The target is a bacterial ADP-ribosylglycohydrolase family protein, or possibly one domain of it: MNDHKPQWTGIKDRITGALLGLAAGDRIGGPLQFALRLAESLLKHARYDRGDVFRRYLVWYREGAFDTGPVAERVLSLAHSGIPVDSAVLHVDRELEGKTAGCNPAHRAAPIAMALTIPDETVAETARQQASLTHHHPLAGDAAAAVAVLCRTLIRGHSWETALDRAGDGRMPAIRTALDPADYGTLVPSGFAPETLRAATHFVNRATCFEDALAASLRFAGGANYAPVLVGTIGGARWGARQIPASELGHCLDRNRVERVAKAFCLSPFS

The starting design was a 70-residue minibinder: MDFFQEDAPDYAKRYAKRIVKRYAKRPDSEDREIALKSFESSHKEYYDEKTLKELIELFKKGIKKFIKKK

Modelled complex:
Amino acid sequence: MNDHKPQWTGIKDRITGALLGLAAGDRIGGPLQFALRLAESLLKHARYDRGDVFRRYLVWYREGAFDTGPVAERVLSLAHSGIPVDSAVLHVDRELEGKTAGCNPAHRAAPIAMALTIPDETVAETARQQASLTHHHPLAGDAAAAVAVLCRTLIRGHSWETALDRAGDGRMPAIRTALDPADYGTLVPSGFAPETLRAATHFVNRATCFEDALAASLRFAGGANYAPVLVGTIGGARWGARQIPASELGHCLDRNRVERVAKAFCLSPFS
Amino acid sequence: MDFFQEDAPDYAKRYAKRIVKRYAKRPDSEDREIALKSFESSHKEYYDEKTLKELIELFKKGIKKFIKKK
């Protein structure tokens, strides 16, 4: 990869922006911890390795994982006791009577968009596959697919409007509606994946810069650590790392690890 | 959701301890208040009102203990 080519400079900036933006939006840290482990697995294997990603999550769980969310926590608890991951995921979905359409898989999906060795046409499916490590409900995976395609399209340098169009193509109706900037429905600061994505799309769509998008989403969310994570991720992909003020990362305890991982995607032949 | 309810007090204690430990190196009380609100938001659908209130109080006590040590 040649650093002085103009298109590589912009692509590297938006790759870095997606991860730094995720870190900026994630005020608690659980989403970032999932994303870092997915990212590090992708860097090690140059492909999505379902077993390695889950192993990294399970190691983190055993080390005292925090902010995992109740769905992922319960899956990891069952897997820790020896239950295979697919069985654990189905068990948790049954325990919760199908209420597993949470936004956590979308929160952690950005590394799939950052890993350019994953072909554009397989980004959506890869995002759905990683979602199934913790969440059975198809809306959780489809929201993750939308975020990954949205970020990949922005990383490639396409317009916001093109990114929305591609992110919606092939998605379930609730996800397509969440991506529609003309939808004036009420925003809810919840972790239900379509609502989280809808709020994030709204704030990124209305803003002219990263800082304004994130600040508005934080005022909207209060303590609900859902929409701001996606606003930071998508906004970072949209505006790039150079447009993320350093002050937006002041809360991030893992800043050095985030910067190392982002740099690795930019230096690797598969980025 | 009987499983989540039966384990709730032990879960809340572990969760609060892990959050307090994570924020031990940060002086900003505003981030800790955001963590409290995030805990409430992410768990209110899985616990009845009484259990959630007890979990929130255990979490608050853990946060306050950390603040006093500063």

The site was mostly loops, bordered by helices. The binder's first helix ran from target R74 and L96 past E73 and F66 toward L253 and D254. Its second helix crossed target R27 and I28, the G223–Y226 loop and P70. All structures and outcomes here were computed rather than measured, with each candidate judged at its predicted interface against the best design so far, the baseline.

## Candidate 1

Y11P+Y23H+R26Y was a poorer predicted binder and was dropped. Binder Y11 had rested on target E73, while Y23 hydrogen-bonded to the target backbone at R27 and I28, and R26 did so at H251. The mutant could not be placed reliably, so its contacts are unknown. Proline may have disrupted the first helix, but any of the mutations could have contributed.

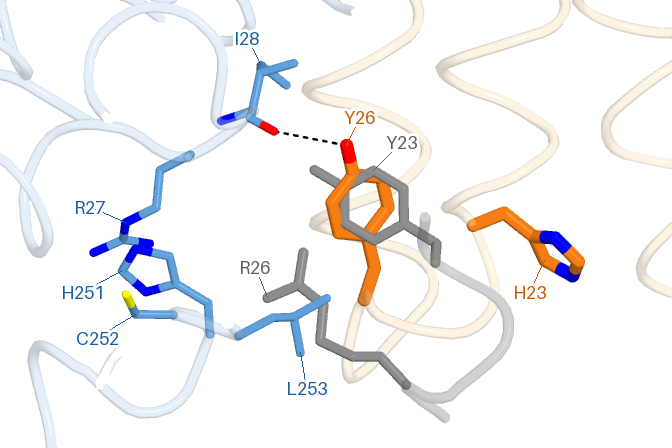
R26Y and Y23H near target R27, I28, H251 and L253, with old side chains gray, new ones orange and target residues blue. Here and below, any dashes link polar atoms that lie close in one sampled model; the text goes by what most predictions agree on, which may be fewer bonds.

## Candidate 2

I19L+S38I was predicted to be damaging, so the starting design stayed. Binder I19 had packed against target F66, and S38 lay against target I28, its backbone hydrogen-bonded to G223. No dependable complex emerged. A β-branched side chain might fit badly so close to the target backbone, though I19L was not tested separately.

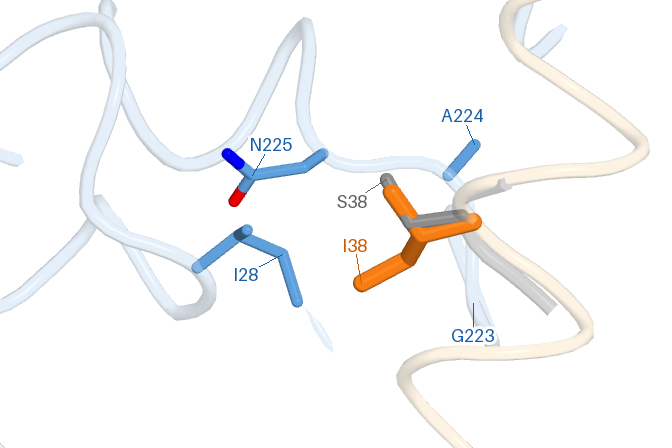
S38I beside target I28, G223, A224 and N225.

## Candidate 3

D7F+D31F was expected to help and became the baseline. Binder D7 had made no lasting contact, whereas F7 lay against target E73 and S77. Position 31 only grazed the target before and after. Elsewhere, binder Y23 reached target L253 and R26 lost its hydrogen bond to H251. The likeliest benefit was replacing a carboxylate near acidic E73 with a ring that could cover the helix surface.

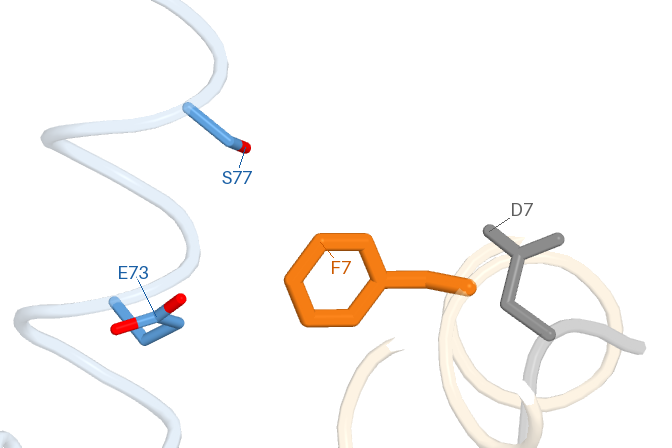
D7F with target E73 and S77.

## Candidate 4

F3R+R22L+I34K left the prediction essentially unchanged and was not kept. Binder R3 only brushed target R74 and E95, where F3 had packed. L22 retained target F66 but gave up L253 and the salt bridge to D254, and K34 put a positive charge near target R27. Binder R26 regained its hold on target H251 and L253, perhaps in compensation, but the contacts do not fully explain the tolerance.

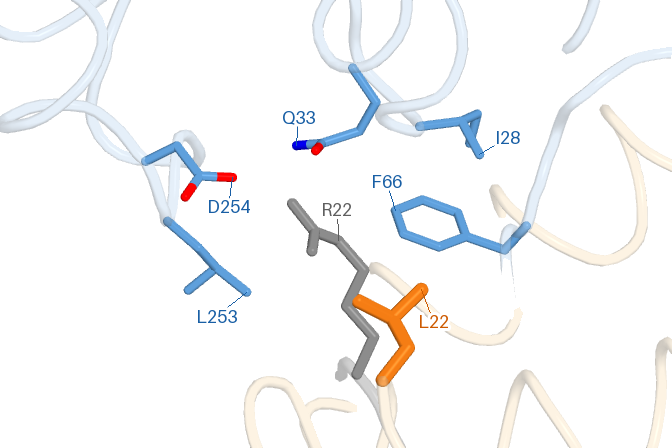
R22L among target I28, Q33, F66, L253 and D254.

## Candidate 5

A8Y+R22Y+S42D gave a better predicted binder and was carried forward. Binder Y22 kept arginine's packing on target F66 and L253, and replaced the salt bridge with hydrogen bonds to Q33 and D254. Tyrosine plausibly suits this nonpolar patch with its polar rim. Binder D42 preserved serine's hydrogen bonds to target Y226 and added packing on P70 and Y226, despite approaching the like-charged D67. Position 8 still had no steady partner.

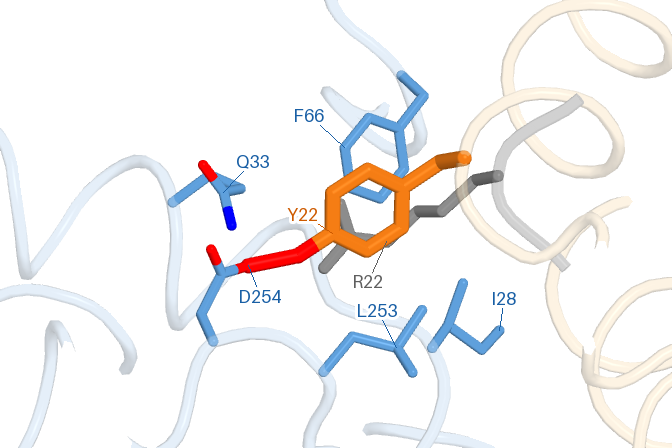
R22Y among target I28, Q33, F66, L253 and D254.

## Candidate 6

F3M+R26S+S38D+Y46L was expected to hurt badly and was discarded. Binder F3 had covered target R74 and E95, R26 had touched H251, S38 had met I28, and Y46 had lain across P70, L96 and K99. The model found no convincing way to dock the mutant. Losing both aromatic rings while placing another acid near target D67 could account for that, but the effects cannot be separated.

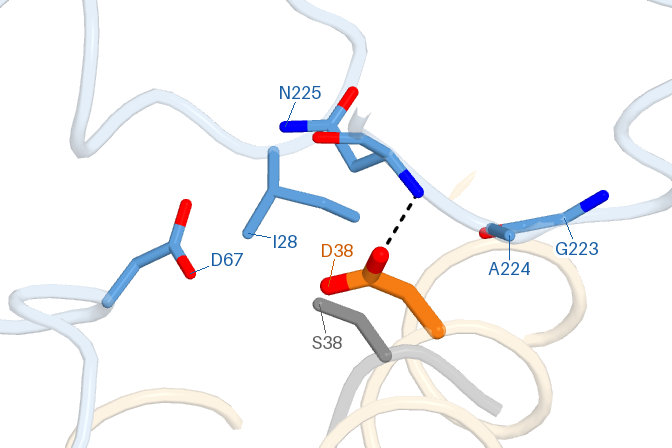
S38D with target I28, D67 and G223–N225.

## Candidate 7

Y11M+Y23Q+D42F was a much poorer predicted binder, and the baseline stood. The mutations removed binder Y11 from target E73, Y23 from I28 and L253, and D42 from P70 and Y226. The resulting arrangement was too uncertain to interpret. Phenylalanine removed a charge clash with target D67, but it cannot make aspartate's side-chain hydrogen bonds and may have been too bulky. Losing the tyrosines could have mattered just as much.

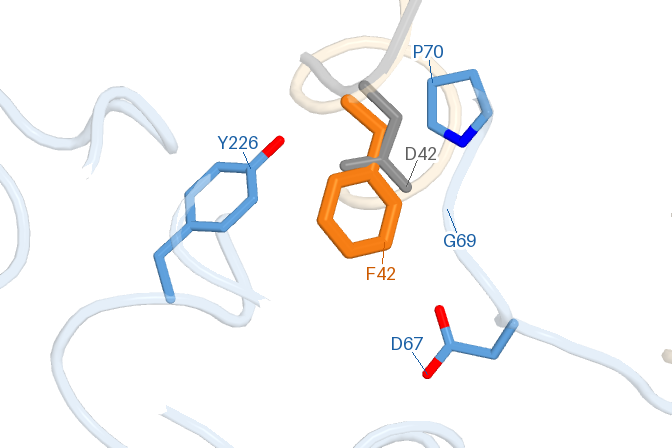
D42F near target D67, G69, P70 and Y226.

## Candidate 8

R18N+S38N was predicted to be advantageous and was adopted. Binder N18 kept the packing on target G64 and A65 and the hydrogen bond to the A65 backbone, while giving up arginine's F66 contact and E73 salt bridge. N38 stayed against target I28 and added packing and a backbone-directed hydrogen bond at N225. Binder S41 also gained a hydrogen bond to target Y226. Short, neutral amides probably suit these loops because they can pair with exposed backbone at close range.

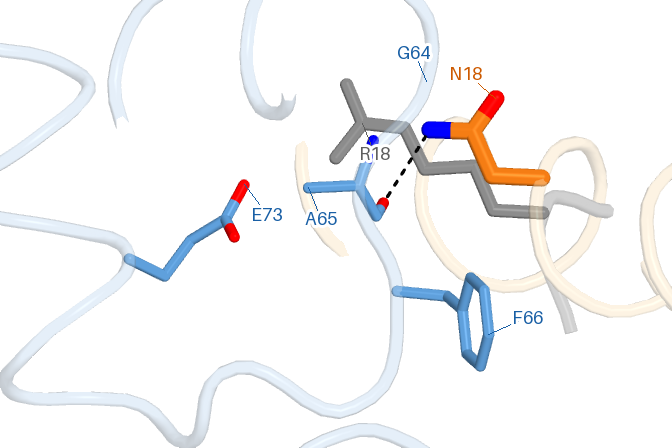
R18N with target G64, A65, F66 and E73.

## Candidate 9

A24G+S41H made a better predicted binder and became the next baseline. Binder H41 traded serine's hydrogen bond to target Y226 for packing across A224 and Y226. Position 24, in the binder's loop, had no persistent contact either way. Glycine may have let that loop adjust, since nearby K21 gained a hydrogen bond to the target's E63 backbone. Some packing on target R27 and I28 was lost, so the source of the gain is unclear.

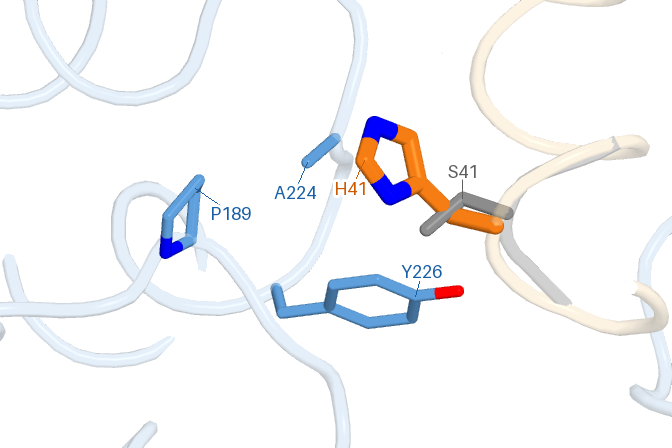
S41H near target P189, A224 and Y226.

## Candidate 10

N18H+A35E was predicted to be severely damaging and was rejected. Binder N18 had fitted against target G64 and A65, and A35 had just reached target I28. No trustworthy binding mode remained. A rigid ring may fit the loop less well than asparagine or flexible arginine, and glutamate may be unwelcome beside hydrophobic I28.

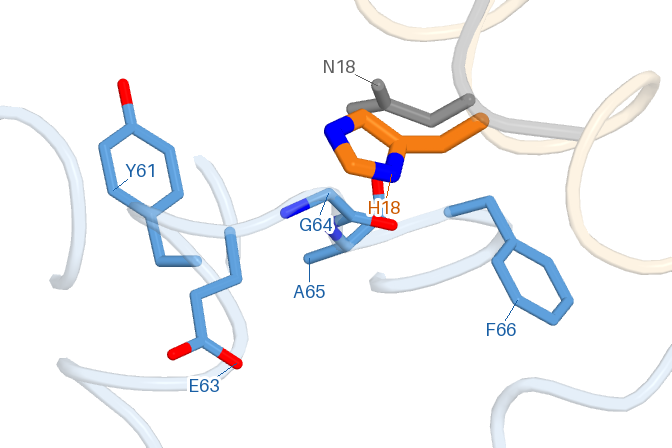
N18H, with the variant laid onto the earlier design's pose, near target Y61 and E63–F66.

## Candidate 11

F4L+I34F+A35L+H41N was expected to help and replaced the baseline. Binder I34 had packed only on target I28, whereas F34 spanned R27, I28, G223 and N225. L35 turned a glancing contact with I28 into real packing. Meanwhile, L4 largely withdrew from target L96, and N41 kept Y226 but lost A224. In the first helix, binder Y8 gained packing and a hydrogen bond at target P70, and Y11 hydrogen-bonded to T68. Fuller burial around I28 is a plausible explanation, though no mutation was isolated.

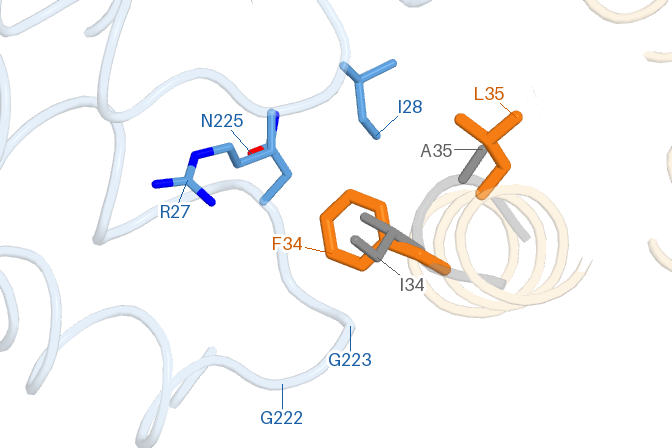
I34F and A35L with target R27, I28, G222, G223 and N225.

## Candidate 12

F3E+Y22L+N38G was a poorer predicted binder and was set aside. Binder E3 formed a salt bridge with target R74, but sat near the like-charged E95 and lost phenylalanine's packing on both and on L96. L22 still covered target F66 and L253 but could not hydrogen-bond to D254. G38 lost the I28 packing and the hydrogen bonds to G223 and N225. The new salt bridge apparently could not repay these combined losses.

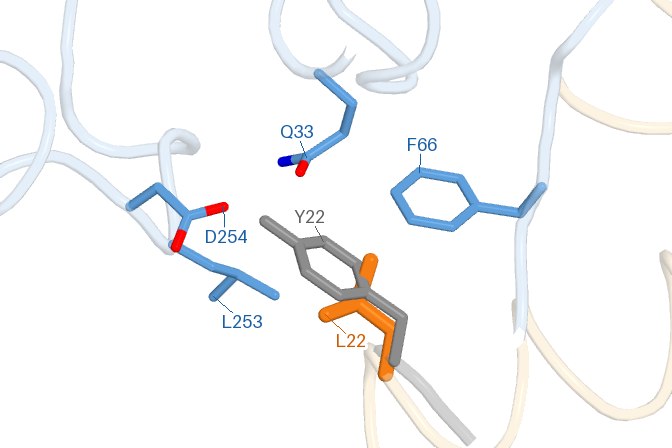
Y22L with target Q33, F66, L253 and D254.

## Candidate 13

E45P+Y46F was predicted to be tolerated, without a gain, so the baseline stayed. Binder P45 exchanged glutamate's packing on target K99 for a hydrogen bond through its own backbone. F46 lost tyrosine's hydrogen bond to the K99 backbone but still covered target P70, L96 and K99, suggesting that the ring mattered more than the hydroxyl.

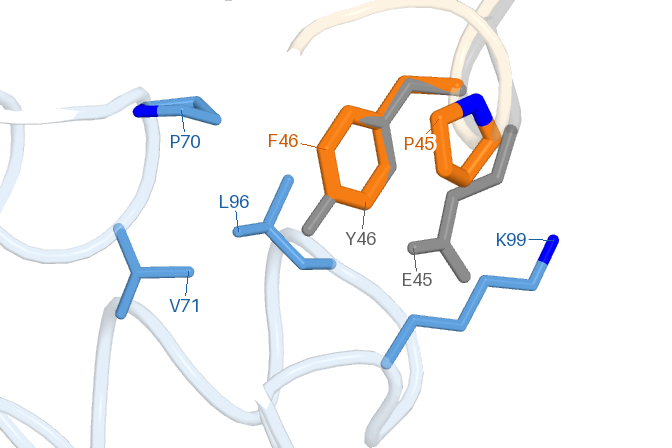
Y46F and E45P with target P70, V71, L96 and K99.

## Candidate 14

E45P+D48S made no clear difference to predicted binding and was not adopted. Binder P45 now only skimmed target K99, and loop position 48 had no steady contact as either residue. Binder L4 and R14 picked up packing on target L96 and Y61, respectively. Position 45 appeared to contribute little, and proline was perhaps acceptable because it lay near the helix's end.

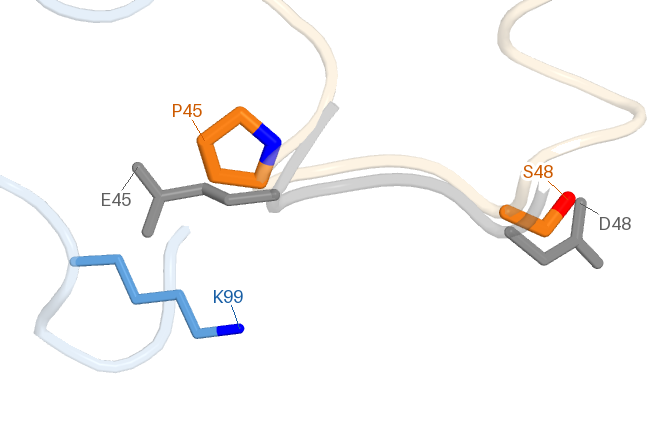
E45P and D48S with target K99.

## Candidate 15

P27V+Y46F was also neutral in the prediction, leaving the baseline in place. Binder position 27 stayed out of regular contact, and F46 again kept the packing on target P70, L96 and K99 without the hydrogen bond. Binder N38 shifted its hydrogen bond from the target backbone at N225 to G223, and R26 gained one to G250. This again suggested that the hydroxyl at 46 was dispensable.

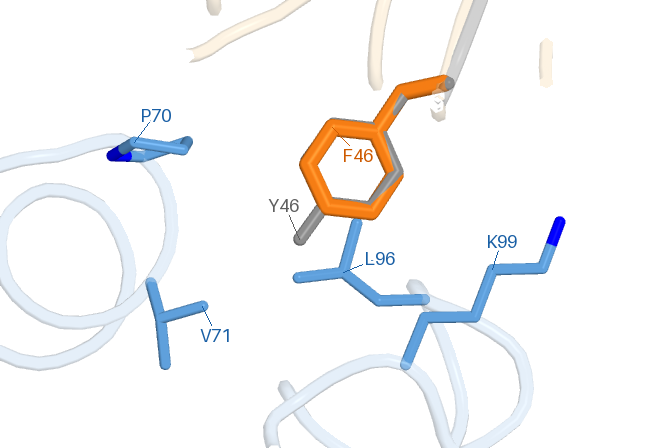
Y46F with target P70, V71, L96 and K99.

## What the predictions favor

The best design was candidate 11, a far better predicted binder than the start, with a confidently modelled interface. It carried F4L+D7F+A8Y+R18N+R22Y+A24G+D31F+I34F+A35L+S38N+S41N+S42D.

Its sequence was: MDFLQEFYPDYAKRYAKNIVKYYGKRPDSEFREFLLKNFENDHKEYYDEKTLKELIELFKKGIKKFIKKK

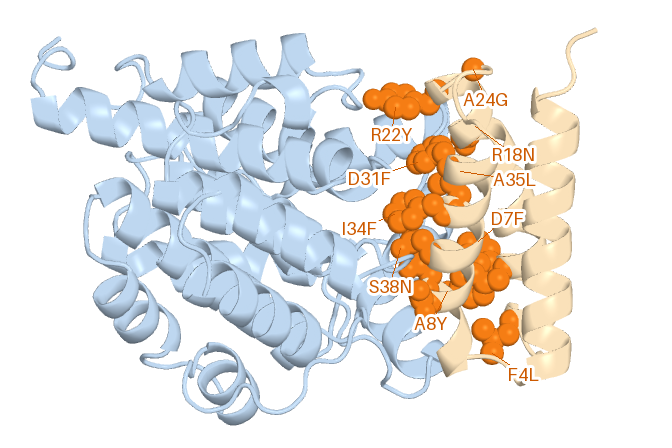
The final complex, with the target pale blue, the binder pale orange and side chains that differ from the start as orange spheres.

Because mutations came in groups, preferences at single positions remain inferences. The predictions favor aromatic rings at binder positions 3, 7, 8 and 11, covering target P70, E73, R74 and L96. At 46, either tyrosine or phenylalanine serves. Binder Y15 and I19 pack on target F66, while tyrosines at 22 and 23 combine packing on L253 with hydrogen bonds to D254 and the I28 backbone. Large hydrophobic side chains at binder 34 and 35 are favored around target I28.

Against the target's loops, the predictions favor compact polar residues on the binder: asparagine at 18 for A65, asparagine at 38 for G223 and N225, and aspartate at 42 for Y226.

The changes to avoid, each seen only in combinations expected to hurt, are replacing binder Y11 or Y23, histidine at 18, glutamate at 35, phenylalanine at 42, leucine at 46, and isoleucine, aspartate or glycine at 38. Overall, close packing and hydrogen bonds to exposed backbone appear to count for more on this target than salt bridges.